The target is TsaB from Kordiimonas, the type 1 dimerization subunit of the tRNA (adenosine(37)-N6)-threonylcarbamoyltransferase complex.

Target sequence: MLVLSIDTCEGFCSAAVVDVCDETGIRALASKSENLGRGHAERLLPMIEELLQAADKKYENLDRIAVVAGPGTFTGLRIGLSVARGLALALSVPAVGVSSLQALAASAKMSGTVHAILKGRGGQVFAQSFTCAEKDAFGTACTVPLSLGKPVNEDLSRVIDDTVPQGGHWIGSGLVGAGDLGAGINPEQISDVKAVCPIALACVGASLNPGENPAEPSYLREADAVRGKAVFEIAESR

Starting minibinder sequence: MSKKERVEQFRKLYKDGFQPLFDRFLDSEDEFSEEDDRAYRKFDELFFEGDGFADNFERHANGDKGLYDELVDRMEQ

Modelled complex:
Amino acid sequence: MLVLSIDTCEGFCSAAVVDVCDETGIRALASKSENLGRGHAERLLPMIEELLQAADKKYENLDRIAVVAGPGTFTGLRIGLSVARGLALALSVPAVGVSSLQALAASAKMSGTVHAILKGRGGQVFAQSFTCAEKDAFGTACTVPLSLGKPVNEDLSRVIDDTVPQGGHWIGSGLVGAGDLGAGINPEQISDVKAVCPIALACVGASLNPGENPAEPSYLREADAVRGKAVFEIAESR
Amino acid sequence: MSKKERVEQFRKLYKDGFQPLFDRFLDSEDEFSEEDDRAYRKFDELFFEGDGFADNFERHANGDKGLYDELVDRMEQ
Repeated sequence: MLVLSIDTCEGFCSAAVVDVCDETGIRALASKSENLGRGHAERLLPMIEELLQAADKKYENLDRIAVVAGPGTFTGLRIGLSVARGLALALSVPAVGVSSLQALAASAKMSGTVHAILKGRGGQVFAQSFTCAEKDAFGTACTVPLSLGKPVNEDLSRVIDDTVPQGGHWIGSGLVGAGDLGAGINPEQISDVKAVCPIALACVGASLNPGENPAEPSYLREADAVRGKAVFEIAESR
Repeated sequence: MSKKERVEQFRKLYKDGFQPLFDRFLDSEDEFSEEDDRAYRKFDELFFEGDGFADNFERHANGDKGLYDELVDRMEQ
């Protein structure tokens, strides 16, 4: 399965062309991550074309497009989603939306409990915890982090207090500038990875069901509250 | 229309319609005005709700003029 992955949810503009095979694992044919700050809209399509050329592939060779659907910046997400949906429609291939928190957890390349924490608004963070399976030494298998609970938008201190008893590892941009996280977390439990890896994103996207994971903006409104407002959420209850 | 031709039609739609809109809104990333928020909600309505994206793309691919003008008009209202 040849996957194009796209992440524009934060300051990075990232994409990869990855061959994902159940038997042989992952072959990253080309990838780029550029910390643009601005200019994602202008840069994304040229970047994809450069990657396809570097991979010696054409648009018509793509089997699936994976894109970060959120949480993230409003404009950044929509740039990635628009390109992913447009290419998928033009090519008659699935577009799969991947949670930024799940993709970040996959980017840690760790086993056990992983707490993904992204910078949010107003000094808050978006957070979600996952269990990740240990993978072999080849790194050839796709790992889809399994959610341990719904994502939340809360103060970092509350997220830390809730997650310290669970142990594991903490990862993401929401930890930048946080200072001391307290005595319950050793520095070795904090991952250096701060952004979604486009290769890990492609792996997650290859494993997800496109019908259950549409390439649409994912909003997190009020943690765990289900009220009569017309909003959509990641994987809402049946 | 071939897949190559459909990709080229999408690239034109993106460059002429989406990219100028997104470049405008990137300058306001730190804080959105009420007009910016309204434009984003209209964008989401046109492109992510129901069949809106597919309808707009197929109209453009079939040579339906004014898709770009319609997008601008709807976002500026």

All structures and binding effects here are computed predictions, which only experiments could confirm.

The first mutant of the binder combines Arg6→Leu and Tyr14→Ala, both in helix 1, and predicted affinity decreases sharply. Originally, Arg6 hydrogen-bonds to the target backbone at Leu89 and Ala90, while Tyr14 bonds to the backbone of target Ala41 and covers Leu45 and Val83. Neither replacement side chain can hydrogen-bond, which may contribute, but the mutant cannot be placed reliably on the target. The starting sequence remains the working design.

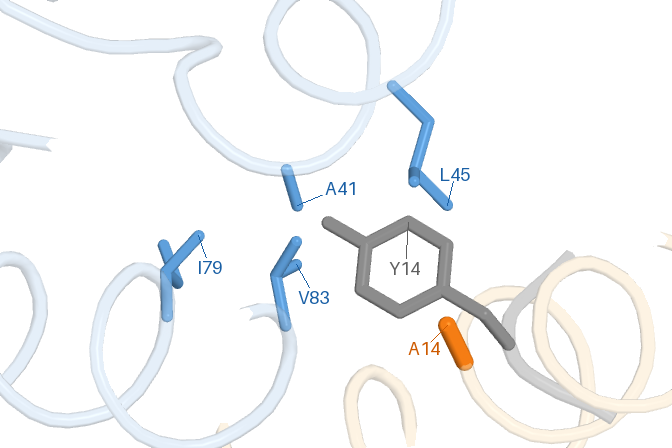
Tyr14→Ala, with the old side chain gray, the new one orange, and target Ala41, Leu45, Ile79 and Val83 blue. Throughout, dashed lines are the polar contacts of just the one model drawn; the description keeps to bonds found in a majority of the models.

Phe32→Asp, in the loop after helix 1, and Asp37→Ile, in helix 2, are together predicted to boost binding. Position 32 trades packing against target Phe74 for a salt bridge with target Arg121, and binder Glu31 gains contact with target Thr73 and the Phe74 backbone. Residue 37 has no lasting target contact in either form, though an indirect contribution is possible. Both mutations enter the working design.

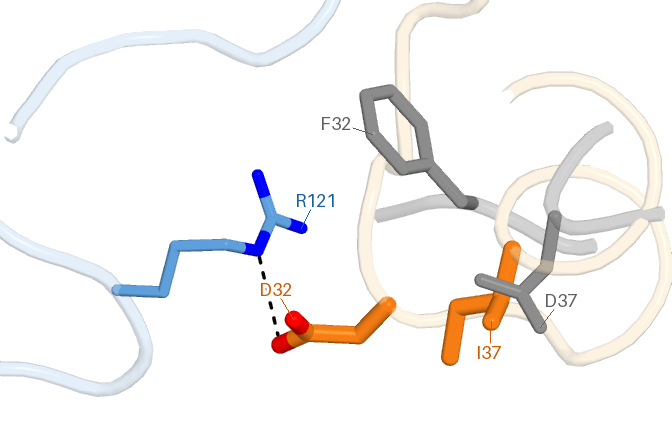
Phe32→Asp and Asp37→Ile, with target Arg121 and the old binder superimposed on the new pose.

With Phe22→Gln in helix 1 and Tyr40→Leu in helix 2, predicted affinity decreases. Phe22 rests against target Arg78 and Ile79, which the polar glutamine only grazes. Leu40 still reaches target Phe74 but lacks tyrosine's hydrogen bond to target Thr75. Lost aromatic packing is a plausible cause, although this pair alone cannot apportion it. Neither mutation is kept.

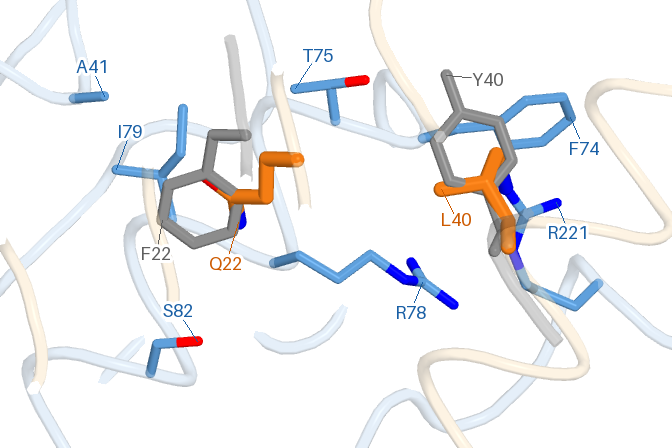
Phe22→Gln and Tyr40→Leu among target residues including Phe74, Thr75, Arg78 and Ile79.

The next mutant joins Arg11→Lys and Leu13→Phe in helix 1 with the reversion Asp32→Phe, and predicted affinity increases. Lys11 preserves the salt bridge to target Glu49 and adds packing against target Tyr59. Phe32 touches both Phe74 and Arg121 of the target, while residue 13 makes no persistent contact. The added packing may outweigh the backbone hydrogen bonds that binder Arg6 loses here. All three mutations are carried forward.

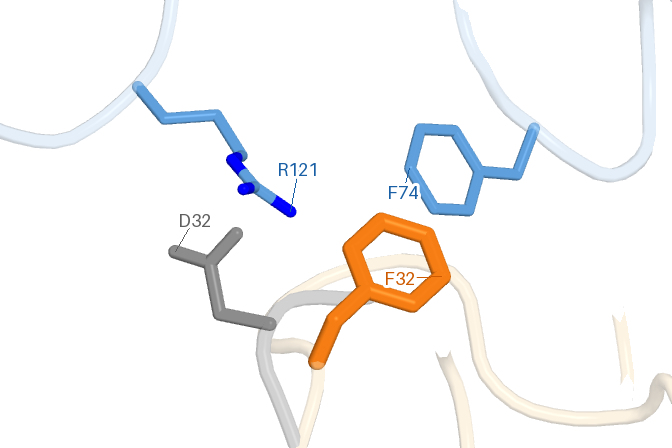
Asp32→Phe beside target Phe74 and Arg121.

Pairing Lys4→Asn in helix 1 with Tyr40→Leu leaves predicted affinity about the same. Lys4 has only a marginal contact with target Glu60 to lose. Leu40 gives up hydrogen bonding to target Thr75 but still lies against Phe74 and Arg78. This tolerance points to Phe22→Gln as the likelier cause of the earlier decrease. The working design stays as it is.

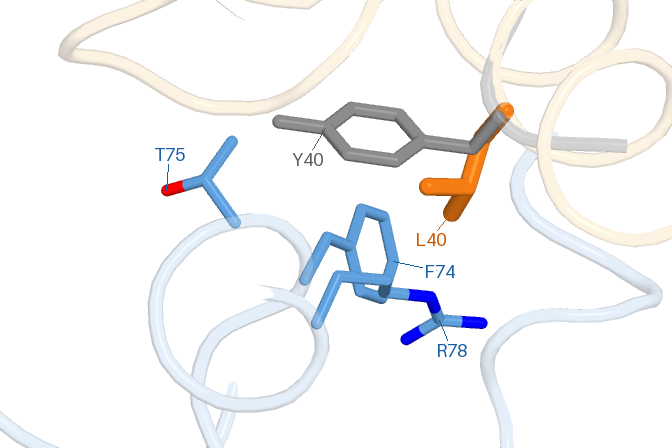
Tyr40→Leu with target Phe74, Thr75 and Arg78.

Glu29→Asp in the loop, together with Tyr40→Ala, has little effect on predicted binding. Asp29 forms a salt bridge with target Arg38, where glutamate simply packs, and Ala40 retains contact only with target Phe74. Either the tyrosine ring contributes little or the new ion pair offsets its removal. The pair is set aside.

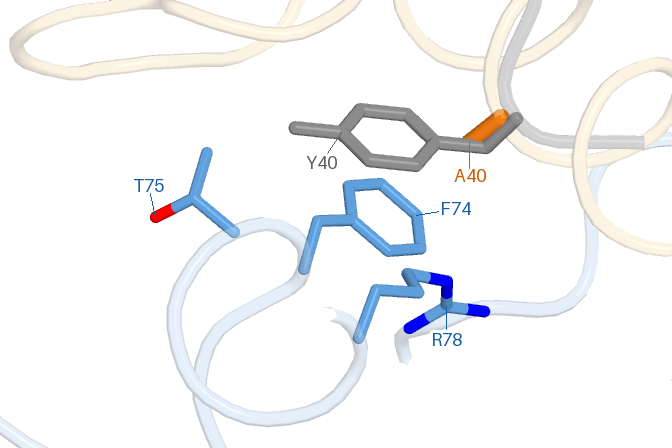
Tyr40→Ala facing target Phe74, Thr75 and Arg78.

For Phe10→Tyr in helix 1 and Arg41→Ala in helix 2, predicted affinity holds steady. Either ring at position 10 nestles among target Leu45, Val83, Gly86 and Leu87. The hydroxyl adds hydrogen bonds to the target backbone at Ser82 and Val83, perhaps just repaying the cost of leaving water. Binder residue 41 remains peripheral, and neither mutation is adopted.

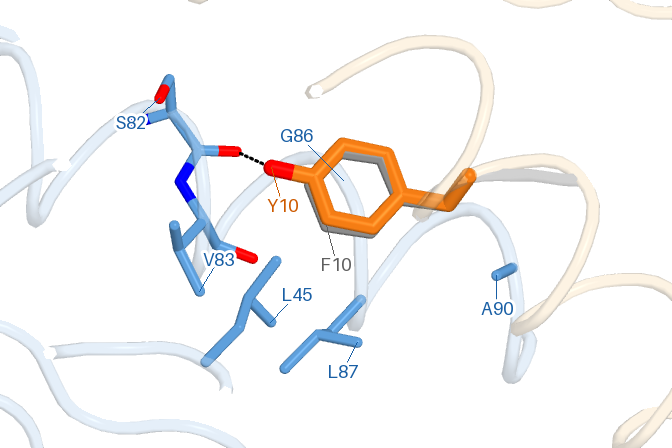
Phe10→Tyr amid target Leu45, Ser82, Val83, Gly86, Leu87 and Ala90.

A mutant carrying Tyr14→Leu and Phe32→Met is predicted to bind about as well as the working design. Leu14 keeps contact with target Leu45 but loses Ala41 and Val83, while Met32 touches the same partners as phenylalanine. A medium-sized hydrophobic residue may thus suffice at position 14, and the first mutant's decline could reflect alanine's smallness, Arg6→Leu, or both. This mutant is not retained.

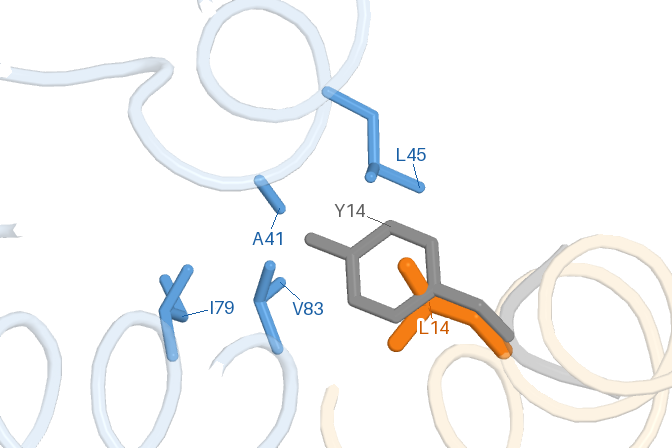
Tyr14→Leu near target Ala41, Leu45, Ile79 and Val83.

When Phe18→Leu in helix 1 accompanies Asp36→Ser in helix 2, predicted affinity increases. The direct contacts do not explain why: Leu18 merely brushes target Ser82, against which phenylalanine packs, and residue 36 has no stable target partner before or after. Binder Glu31 gains packing on target Thr73 and Phe74 and a hydrogen bond to the latter's backbone, so the loop may settle more favorably. Both mutations join the working design.

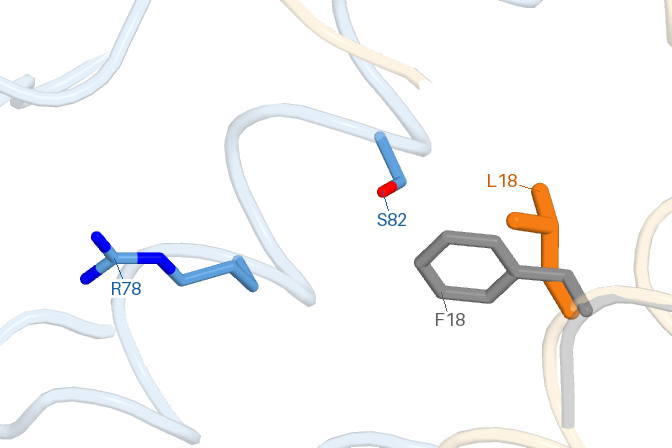
Phe18→Leu alongside target Arg78 and Ser82.

Tyr40→Leu with the C-terminal Gln77→Arg produces no appreciable change in predicted affinity. In this working design Tyr40 packs only against target Phe74, a nonpolar contact that leucine preserves while also reaching target Arg78. Neither residue at position 77 engages the target consistently. The mutations are dropped.

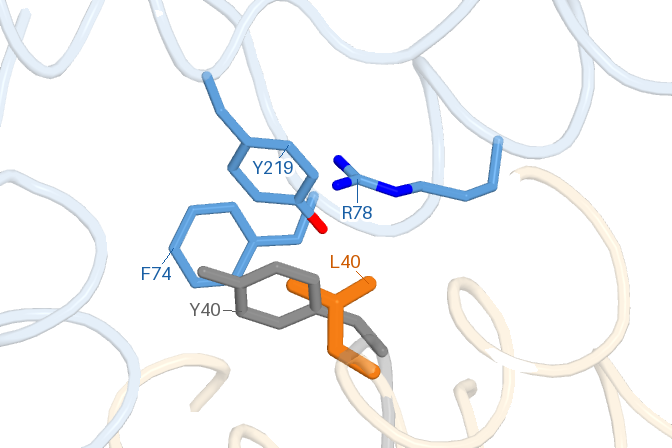
Tyr40→Leu with target Phe74, Arg78 and Tyr219.

Combining the loop mutation Ser28→Glu with Tyr40→Glu leaves predicted binding essentially unchanged. Glu40 forms salt bridges with target Arg78 and Arg221 but also approaches target Glu222, so repulsion and desolvation may cancel the attraction. Position 28 loses only a glancing contact with target Arg38. The working design stands.

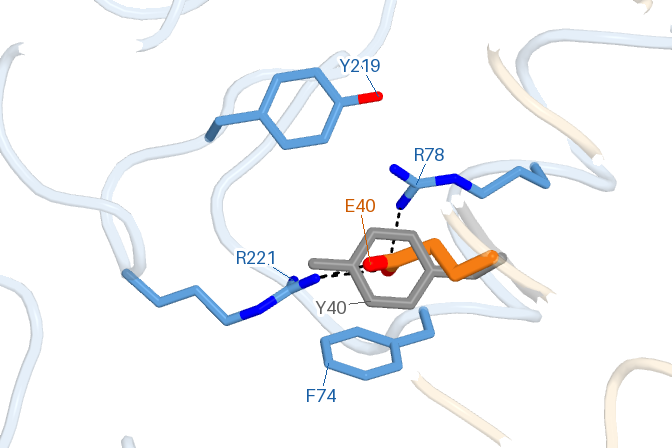
Tyr40→Glu with target Phe74, Arg78, Tyr219 and Arg221.

Tyr40→Glu with Phe53→Asn, in helix 3, is predicted to diminish binding. Phe53 spreads across Ser82, Arg85, Gly86 and Leu89 on a target helix, a surface the small, polar asparagine scarcely reaches. Glu40 keeps its contact with target Phe74, though here without salt bridges. Since the preceding mutant tolerates glutamate, the missing ring at position 53 is the more probable cause. Both mutations are discarded.

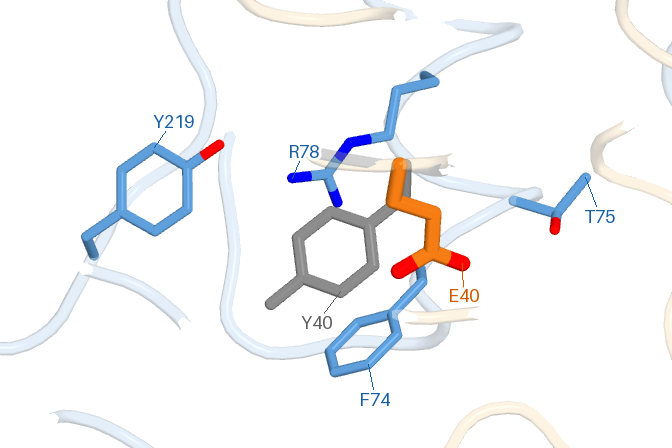
Tyr40→Glu near target Phe74, Thr75, Arg78 and Tyr219.

After Phe32→Asn and the helix 3 mutation Ala54→Gln, predicted affinity is much as before. Asn32 lets go of target Phe74 but stays against Arg121, and Gln54 touches target Leu89 just as alanine does. Both sites appear to accommodate a polar side chain, but neither change is carried forward.

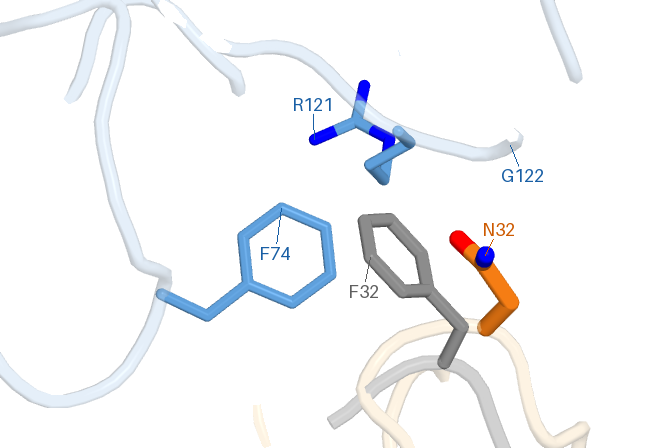
Phe32→Asn beside target Phe74, Arg121 and Gly122.

Gln19→Glu in helix 1 and Asp27→Gly in the loop are jointly about neutral for predicted binding. Both original residues only skim the target. Glu19 brings a negative charge near target Glu42, while the Gly27 backbone hydrogen-bonds to target Arg38. These effects may be small or may cancel, and the working design is unaltered.

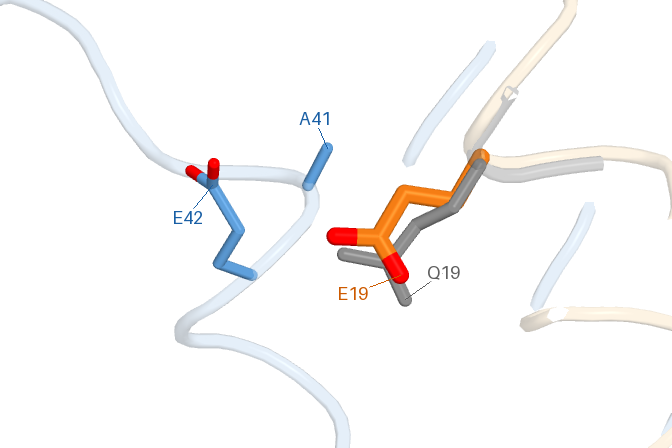
Gln19→Glu next to target Ala41 and Glu42.

A mutant with Val7→Ile in helix 1, Ser28→Asp and Phe32→Asp shows no clear shift in predicted affinity. Ile7 adds target Ala90 to valine's contacts with Tyr59 and Leu91, and Asp28 remains at the fringe of target Arg38. Asp32 again exchanges packing on target Phe74 for a salt bridge to Arg121, possibly an even trade. None of the three is kept.

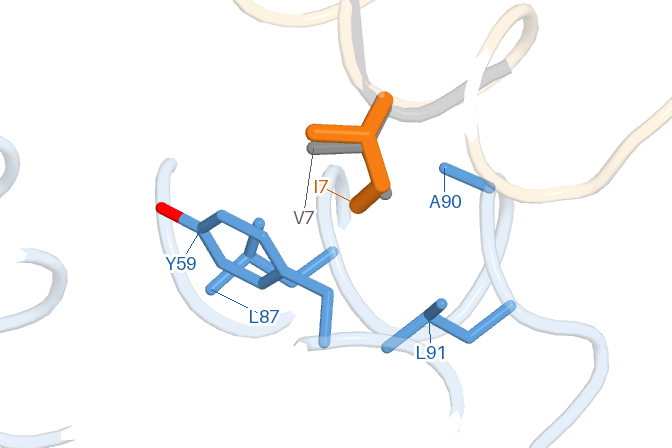
Val7→Ile among target Tyr59, Leu87, Ala90 and Leu91.

The best design overall carries Arg11→Lys, Leu13→Phe, Phe18→Leu, Asp36→Ser and Asp37→Ile, and its predicted affinity is far higher than that of the starting binder.

Final sequence: MSKKERVEQFKKFYKDGLQPLFDRFLDSEDEFSEESIRAYRKFDELFFEGDGFADNFERHANGDKGLYDELVDRMEQ

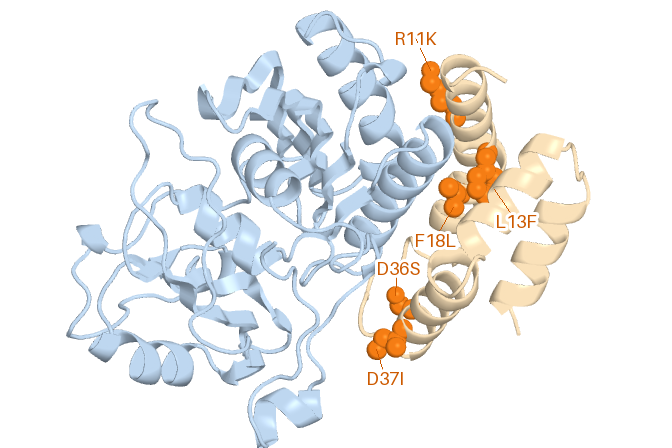
The whole final complex, with the target pale blue, the binder pale orange, and side chains that differ from the start as orange spheres.

The predictions favor a binder that covers the target's helical surface from Phe74 to Leu91 with nonpolar side chains. The evidence is strongest for large hydrophobic residues at binder position 22, against target Arg78 and Ile79, and position 53, against target Ser82, Arg85, Gly86 and Leu89. Binder position 10 accepts phenylalanine or tyrosine, position 7 valine or isoleucine, and position 14 tyrosine or leucine. Binder Phe43, Phe48 and Phe57 extend this surface, although no mutant tests them.

Around that core, the favored model places a positive residue at binder position 11 opposite target Glu49, pairs binder Asp44 with target Arg78, and hydrogen-bonds the binder loop to target Phe74 and Thr75 through Glu31 and Leu26. Binder positions 32 and 40 touch the target yet accept varied chemistry, and extra salt bridges or hydrogen bonds do not reliably raise predicted affinity. The substitutions at binder positions 13, 18, 36 and 37 accompany predicted gains despite little or no target contact, but none is tested alone. What the predictions disfavor is a smaller, polar residue in place of binder Phe22 or Phe53, or leucine at position 6 combined with alanine at position 14.